The target is a BMC domain-containing protein from Burkholderiales.

Target sequence: MADNAYGFLEVKGLVTAVVAADAMVKSAYVRLQAQIQTDPGLITLVVAGDIGACSAAVEAGRTAALGVGEVLSDRVMGRPDPGIDLFF

Starting nanobody, numbered sequentially along the chain: EVQLVESGGGLVQPGGSLTLSCAASGFPVSGAFLAWYRQAPGKKRELVAFISLSGGTIYMDSVKGRFTISRDNAKNSVYLQMNSLRAEDTAVYYCAAMSLDTDRLSWGQGTLVTVSS

Modelled complex:
Amino acid sequence: MADNAYGFLEVKGLVTAVVAADAMVKSAYVRLQAQIQTDPGLITLVVAGDIGACSAAVEAGRTAALGVGEVLSDRVMGRPDPGIDLFF
Amino acid sequence: EVQLVESGGGLVQPGGSLTLSCAASGFPVSGAFLAWYRQAPGKKRELVAFISLSGGTIYMDSVKGRFTISRDNAKNSVYLQMNSLRAEDTAVYYCAAMSLDTDRLSWGQGTLVTVSS
């Protein structure tokens, strides 16, 4: 299976991030590519998979995160530049 | 066309300050992950500072407290304020953007910062 898409969910706080990440990987055929911790406690979760799987994962992660905290942003990238690995 | 243009590099004495600017075209910086990298001669390019979509920041340990990354959506630009400069900060500095509006990773051409007495 080719990983041609990325899903991004930015949340506040580690607990919310863990809840969201768990939901994302359990709900769709994606892998957790990165957890980017930034100040002041903002965490960007990055998942990889096909575009349908990333869309489903971001939706599930957003829903789970809103149950326990805040969601700051959510995006899906359908055709990422091959150099994205330097960033994530 | 997507483009990043850095400016503001130069020669500065230890303890001095510089502001690096990176003007973006072809995509909004508000929809991108933005970073500054640097590369000293004979070394690998390393992350200096990162800013997330919502303004969360990361700094490498050696610059934390001295450098500040910021974004100006109105000017479509990203900045690196460098204070208390040291000789080890000498490098070519590169602006990088991963735009979620274009799915493109873009790099600037780099701007040289030399910290020397």
């Amino acid at each position: 299976m080719a990983d041609n898409a990325y899903g991004f969910l930015e949340v506040k706080g580690l607990v919310t991030a863990v809840v969201a990440a768990d939901a994302m990987v359990k709900s769709a055929y994606v892998r957790l590519q990165a957890q980017i911790q930034t100040d002041p406690g903002l965490i960007t979760l990055v998942v990889a998979g096909d575009i349908g799987a990333c869309s489903a994962a971001v939706e599930a992660g957003r829903t789970a995160a809103l149950g326990v905290g805040e969601v700051l942003s959510d995006r899906v990238m359908g055709r990422p530049d091959p150099g994205i690995d330097l960033f994530f | 066309e997507v483009q990043l243009v850095e400016s503001g590099g130069g020669l500065v004495q230890p303890g001095g300050s510089l502001t690096l600017s990176c003007a973006a075209s072809g995509f909004p910086v508000s929809g991108a992950f933005l970073a500054w990298y640097r590369q000293a001669p004979g070394k690998k390019r390393e992350l200096v500072a990162f800013i997330s979509l919502s303004g969360g920041t990361i700094y490498m340990d050696s610059v934390k407290g001295r450098f500040t990354i910021s974004r100006d959506n109105a000017k479509n630009s990203v900045y690196l304020q460098m204070n208390s400069l040291r000789a080890e900060d000498t490098a070519v500095y590169y602006c990088a953007a991963m735009s979620l509006d274009t799915d493109r990773l873009s790099w600037g051409q780099g701007t040289l910062v030399t910290v020397s007495s």

All structures and changes in binding described here are computed predictions, not laboratory measurements.

What happens on changing the binder's Leu100 to Pro? This CDR3 leucine lies against the target's Phe8, Arg75 and Met77, and its backbone forms a hydrogen bond to Arg75.

The replacement is predicted to impair binding, so the starting design stays. The variant cannot be placed reliably on the target. Proline restricts the backbone and has no amide hydrogen, so it may disturb the loop shape that supports the bond to Arg75.

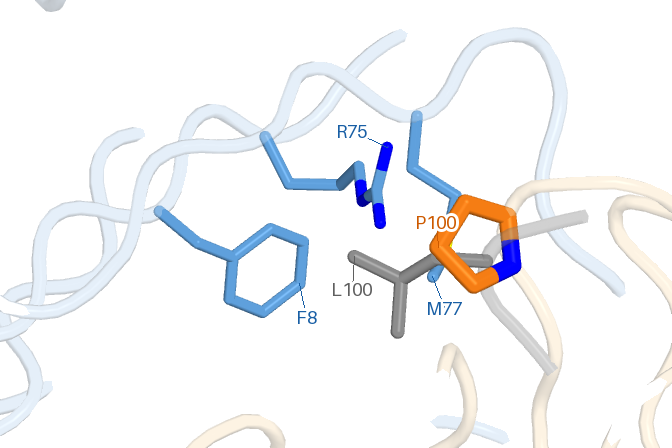
Leu100 to Pro beside the target's Phe8, Arg75 and Met77, with the old side chain gray, the new one orange and target residues blue. Here and below, any dashes link polar atoms that lie close in one sampled model; the description keeps to bonds found in a majority of the models.

How does the binder fare with both Gly56 to Gln and Ala97 to Val? Gly56, in CDR2, grazes the target's Glu10, Thr38, Asp39 and Leu42, while Ala97, in CDR3, just reaches Phe87.

This variant scores far below the starting design, and its bound arrangement is uncertain. Small residues with little contact may sit where nothing larger fits, although either replacement could be responsible.

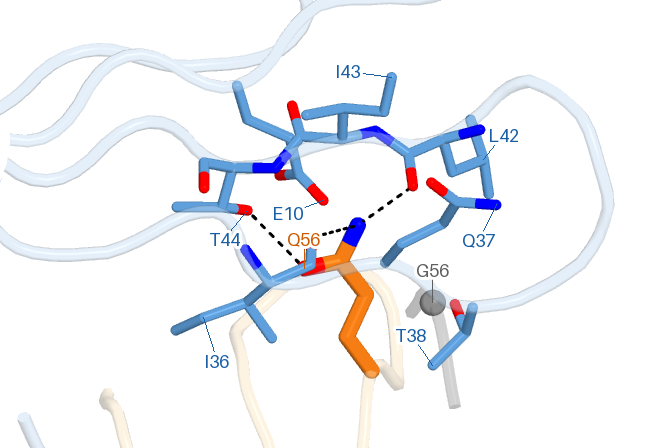
Gly56 to Gln, with target residues including Glu10, Thr38 and Leu42.

What about Ile58 to Lys together with Thr102 to Leu? The binder's Ile58, in CDR2, rests on the target's Gln37 and Thr38, whereas Thr102, in CDR3, makes no lasting contact.

The pair is predicted to be advantageous, and both replacements are carried forward. Lys58 only brushes Gln37 and Thr38, and Leu102 also finds no steady partner. Elsewhere, the binder's Met98 gains contact with the target's Asp81, the backbone of its Leu105 hydrogen-bonds to that aspartate, and its Phe33 leaves the target's Thr44. A shift in CDR3 may explain the gain, but neither replacement can be credited alone.

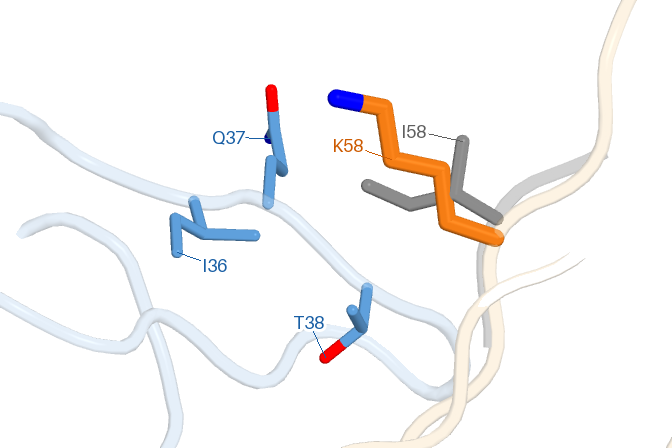
Ile58 to Lys near the target's Ile36, Gln37 and Thr38.

What follows from changing Leu53 to His in CDR2, where the leucine leans on the target's Ser73?

The predicted effect is strongly negative relative to the best design so far. No dependable model of the complex emerges, so the reason is tentative: a flat, more polar ring may fit poorly where a branched hydrocarbon meets the target's strand.

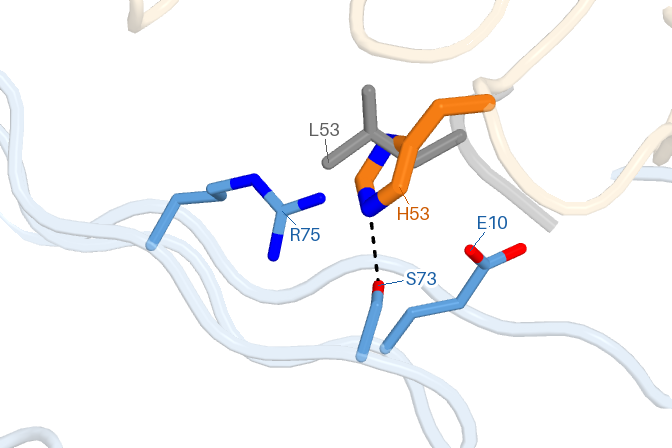
Leu53 to His with the target's Glu10, Ser73 and Arg75.

How does the interface respond to Leu105 to Arg? This CDR3 leucine touches the target's Asp81, Gly83 and Phe87, and its backbone hydrogen-bonds to Asp81.

The replacement is computed to be unfavorable and is set aside. Arg105 keeps only Phe87 and forms no salt bridge with Asp81. Some contacts appear elsewhere, but the binder's Asp101 loses its salt bridge to the target's Arg75, and its Asp103 loses a hydrogen bond to the backbone of the target's Arg79. A long, charged side chain probably sits less snugly against the target's helix.

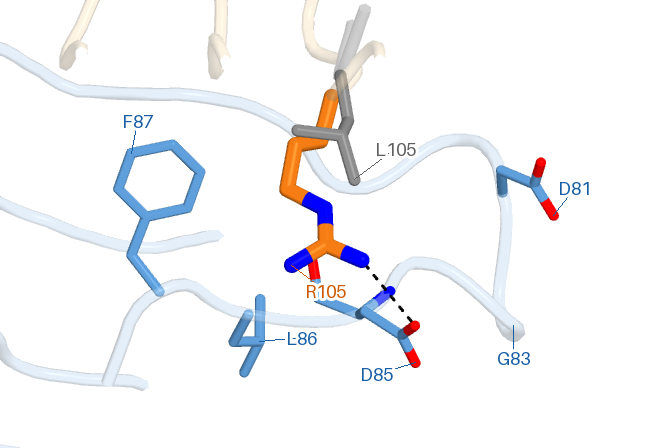
Leu105 to Arg among target residues including Asp81, Gly83 and Phe87.

What does Leu100 to Pro do in a binder that now carries Lys58 and Leu102? Here Leu100 contacts the target's Phe8, Arg75 and Met77, without a backbone hydrogen bond to Arg75.

This time the replacement is predicted to improve binding, and it joins the best design so far. Pro100 retains Phe8 and Arg75. The binder's framework Tyr37 now touches the target's Phe87 and hydrogen-bonds to its backbone, and the binder's Phe33 regains the target's Thr44, though CDR3 gives up some interactions with Arg79 and Asp81. Proline may cost less once the backbone bond at position 100 is already gone. The same replacement can have opposite effects in different backgrounds.

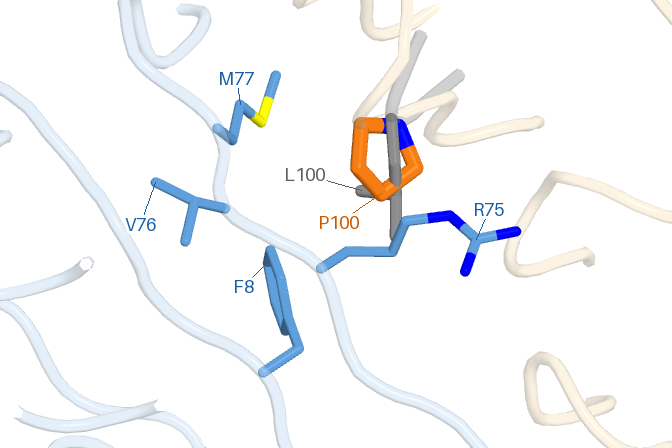
Leu100 to Pro with the target's Phe8, Arg75, Val76 and Met77.

What is the effect of Phe33 to His? This CDR1 ring nestles among the target's Phe8, Thr44, Phe87 and Phe88.

The replacement is predicted to be severely damaging and is not kept. His33 holds on to Phe8 alone. Histidine is aromatic too, but it is smaller and more polar, and probably cannot span this largely hydrophobic patch.

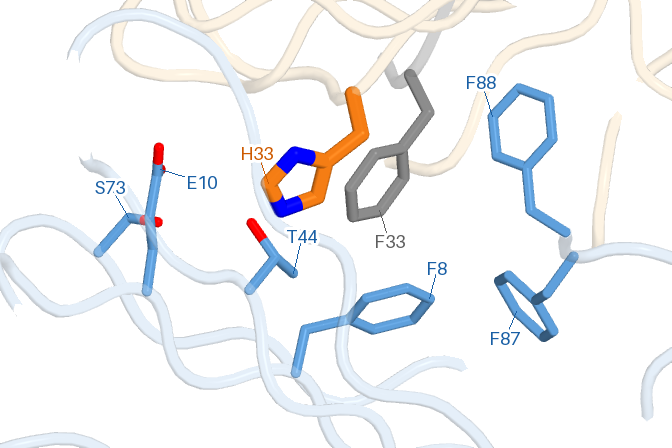
Phe33 to His, with target residues including Phe8, Thr44, Phe87 and Phe88.

Where does Met98 to Leu lead? The CDR3 methionine reaches the same patch, touching the target's Phe8, Met77, Ile84, Phe87 and Phe88.

The variant scores above the best design so far and takes its place. Leu98 keeps these partners except Phe8, and the binder's Pro100 picks up the target's Met77. Leucine preserves the hydrophobic character with less flexibility, which may let it settle more firmly despite its shorter reach.

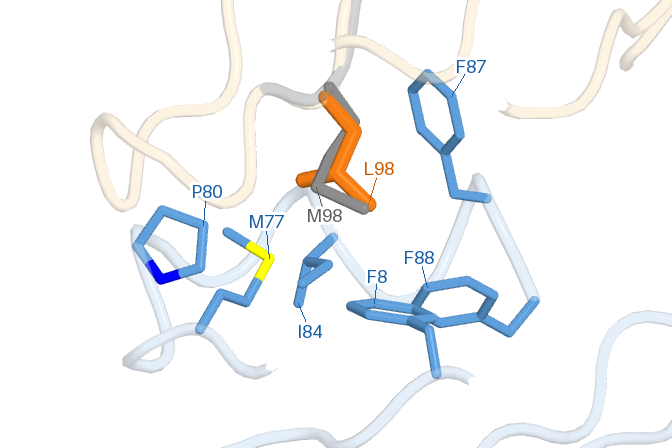
Met98 to Leu amid target residues including Met77, Ile84, Phe87 and Phe88.

What comes of pairing Phe33 to Trp with Asp103 to Val? The binder's Phe33 now meets the target's Phe8, Thr44 and Phe87. Asp103, in CDR3, touches the target's Gly78 and hydrogen-bonds to its backbone.

The predicted effect is negative, so neither is adopted. Trp33 loses Thr44, and Val103 trades the Gly78 interactions for contact with Met77. The binder's Phe50 and Pro100 also part from the target's Ile36 and Phe8, respectively. Crowding by the larger ring, the missing hydrogen bond, or both could account for this.

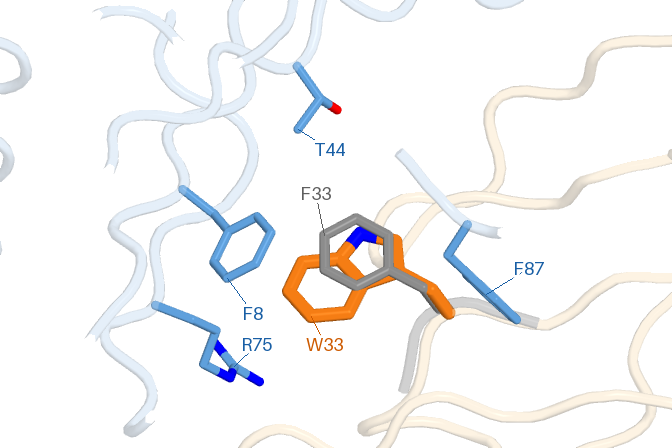
Phe33 to Trp beside the target's Phe8, Thr44, Arg75 and Phe87.

How does Ser52 to Tyr turn out, given that this CDR2 serine hydrogen-bonds to the target's Glu10?

It is computed to be highly unfavorable, leaving no trustworthy bound structure, and serine stays. Both side chains carry a hydroxyl, but tyrosine holds it at the end of a bulky ring, probably too far out to preserve the bond.

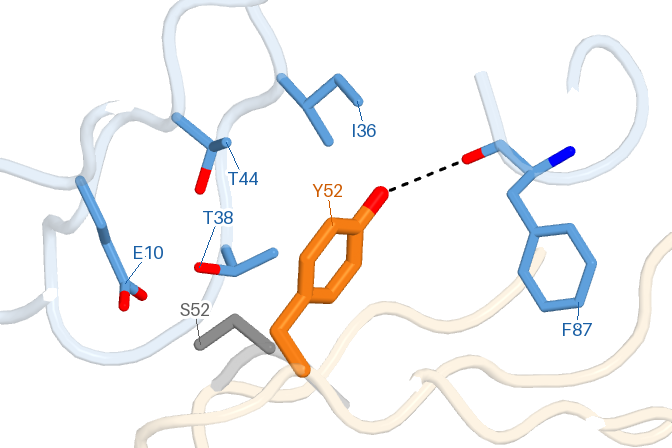
Ser52 to Tyr, with target residues including Glu10, Thr38 and Thr44.

What if CDR3 takes both Pro100 to Met and Asp101 to Tyr? Pro100 sits against the target's Phe8, Arg75 and Met77, and Asp101 forms a salt bridge with Arg75.

The variant scores far below the best design so far. Met100 keeps the proline's partners, but Tyr101 makes no stable contact, and the binder's Leu53 also loses touch with Arg75. The lost charge pair is a plausible cause, though a loop loosened by removing proline could contribute.

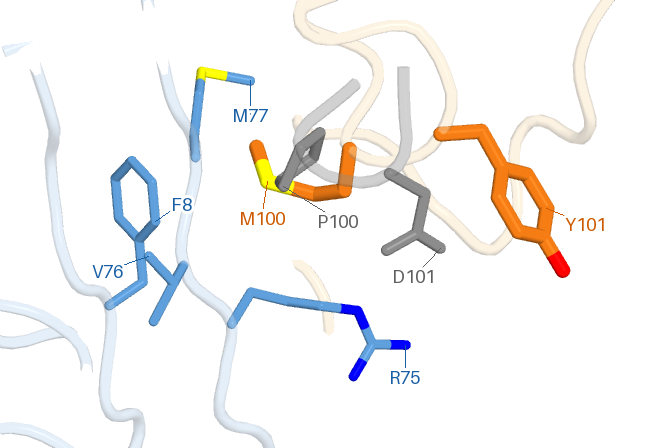
Pro100 to Met and Asp101 to Tyr near the target's Phe8, Arg75, Val76 and Met77.

And what of Leu98 to Glu with Asp101 to Gln? The binder's Leu98 lies among the target's Met77, Ile84, Phe87 and Phe88, while its Asp101 pairs with the target's Arg75.

Together they are predicted to impair binding greatly, and both are dropped. The complex cannot be modelled with confidence. Burying a carboxylate among hydrophobic groups is generally costly, and neutral glutamine cannot form a salt bridge, so either change may be at fault.

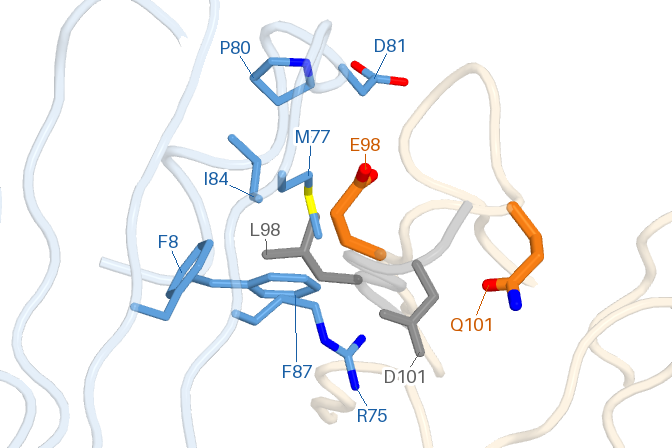
Leu98 to Glu and Asp101 to Gln, with target residues including Arg75, Met77, Ile84 and Phe87.

What results from Gly56 to Ser plus Asp103 to Leu? The binder's Gly56 skims the target's Glu10, Thr38, Asp39 and Leu42, and its Asp103 bonds to the backbone of the target's Gly78.

The combination is predicted to be very damaging and is discarded. Yet Ser56 gains hydrogen bonds to Glu10 and Thr38 and rests on Leu42, while Leu103 touches Met77 and Gly78 without the old bond. The contacts do not readily explain so large a drop. Strain at position 56 or the loss of the aspartate may outweigh the additions.

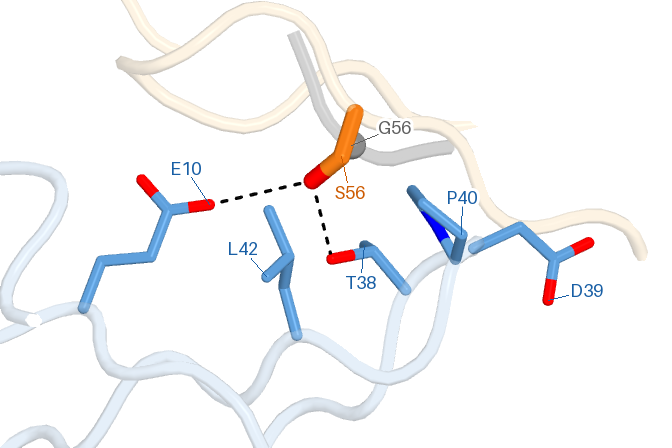
Gly56 to Ser, with target residues including Glu10, Thr38 and Leu42.

How do Ala97 to Tyr and Leu105 to Val fare together in CDR3? Ala97 makes only glancing contact with the target's Phe87, while Leu105 covers Pro80, Gly83, Ile84 and Phe87.

The variant scores far below the best design so far. Tyr97 still hardly reaches Phe87, and Val105 loses Pro80 and Gly83, although the binder's Asp103 gains interactions with the target's Arg79 and Asp81. Valine may be too short, or tyrosine may crowd the base of the loop.

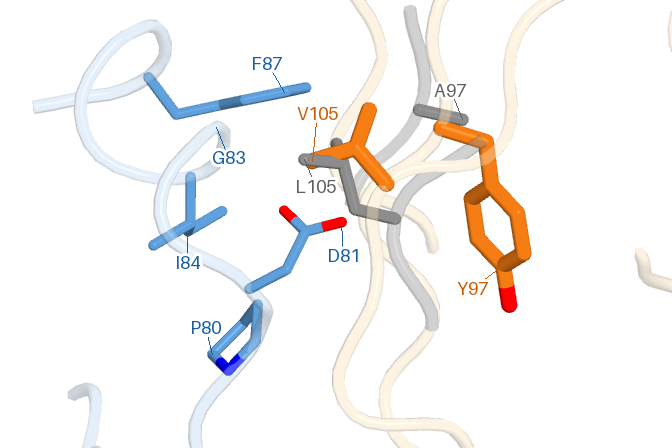
Leu105 to Val and Ala97 to Tyr, with target residues including Pro80, Gly83, Ile84 and Phe87.

What happens when Phe33 to Trp comes with Ser54 to Asn? The binder's Phe33 contacts the target's Phe8, Thr44 and Phe87. Ser54, in CDR2, touches the target's Leu72 and bonds to Glu10 through both backbone and side chain.

The predicted effect is strongly negative, and neither is retained. Trp33 adds Arg75 to the existing partners and Asn54 adds a hydrogen bond to Ser73, but the binder's Leu53 and Pro100 lose the target's Ser73 and Phe8, respectively. The larger residues may displace their neighbors. Pro100 loses Phe8 in both variants containing Trp33, though neither isolates that replacement.

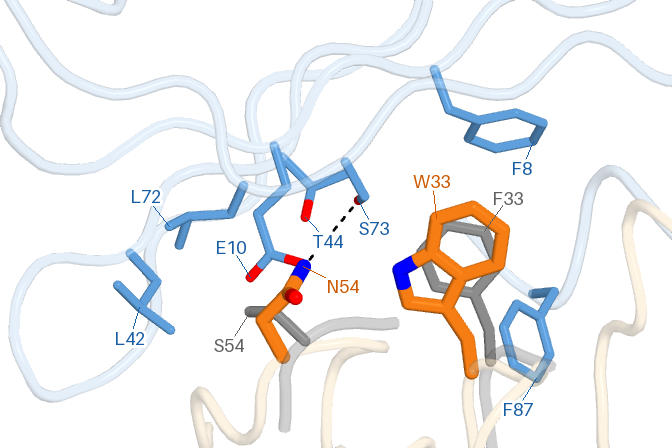
Ser54 to Asn and Phe33 to Trp, with target residues including Phe8, Glu10, Ser73 and Phe87.

What does Phe50 to Val do, where the CDR2 ring spans the target's Ile36, Thr38 and Phe87?

It is computed to be unfavorable, so phenylalanine remains. Val50 touches only Phe87. It is still hydrophobic, but apparently too small to reach both the target's helix and its strand.

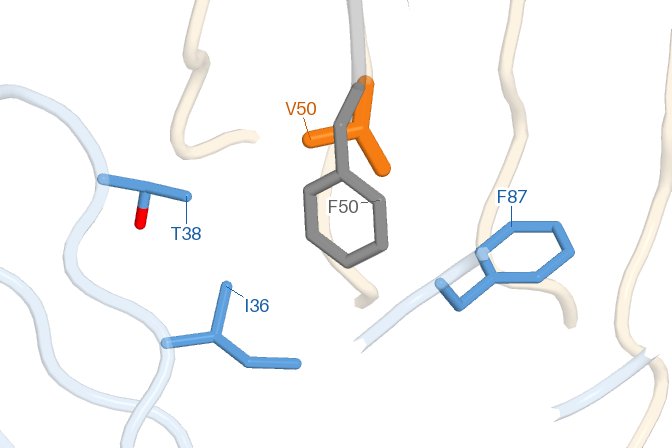
Phe50 to Val with the target's Ile36, Thr38 and Phe87.

How does the binder respond to Thr57 to Ser? The backbone of this CDR2 residue hydrogen-bonds to the backbone of the target's Asp39.

The replacement is predicted to be tolerated, scoring about level with the best design so far, which stays unchanged. Ser57 makes the same bond, presumably because this main-chain pairing has little need of threonine's methyl group.

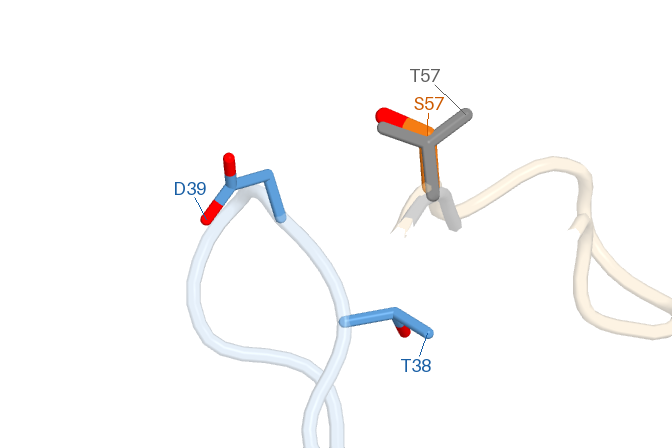
Thr57 to Ser beside the target's Thr38 and Asp39.

The best design overall carries Ile58 to Lys, Met98 to Leu, Leu100 to Pro and Thr102 to Leu. It scores far above the starting design, and its interface is predicted with confidence.

Final sequence: EVQLVESGGGLVQPGGSLTLSCAASGFPVSGAFLAWYRQAPGKKRELVAFISLSGGTKYMDSVKGRFTISRDNAKNSVYLQMNSLRAEDTAVYYCAALSPDLDRLSWGQGTLVTVSS

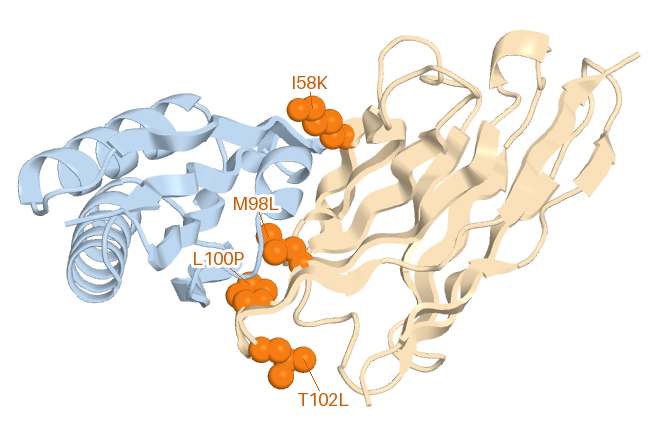
The whole final complex, with the target pale blue, the binder pale orange and the side chains that differ from the start as orange spheres.

What, then, does this target want from a binder? The predictions favor a closely fitted hydrophobic surface over the target's Phe8, Met77 and the helix bearing Ile84, Leu86 and Phe87. In the binder, that means phenylalanine at 33 and 50 and leucine at 98 and 105, supported by framework Tyr37 and Trp107. Proline is favored at 100 with Lys58 and Leu102 present, but not in the starting background.

Around this core, the predictions favor the binder's small Ser52 and Ser54 for the target's Glu10, its Leu53 for Ser73 and Arg75, its Asp101 for the charge of Arg75, and its Asp103 for the backbone of Gly78. Binder position 57 works through its backbone and accepts threonine or serine.

The predictions argue against charged or more polar residues in the hydrophobic patch, a shorter side chain at binder position 50, and rings at 52 or 53. Less certainly, because the evidence comes from paired replacements, they also disfavor enlarging positions 33, 54, 56 or 97, shortening 105, and removing the aspartate at 101 or 103, even where new contacts appear.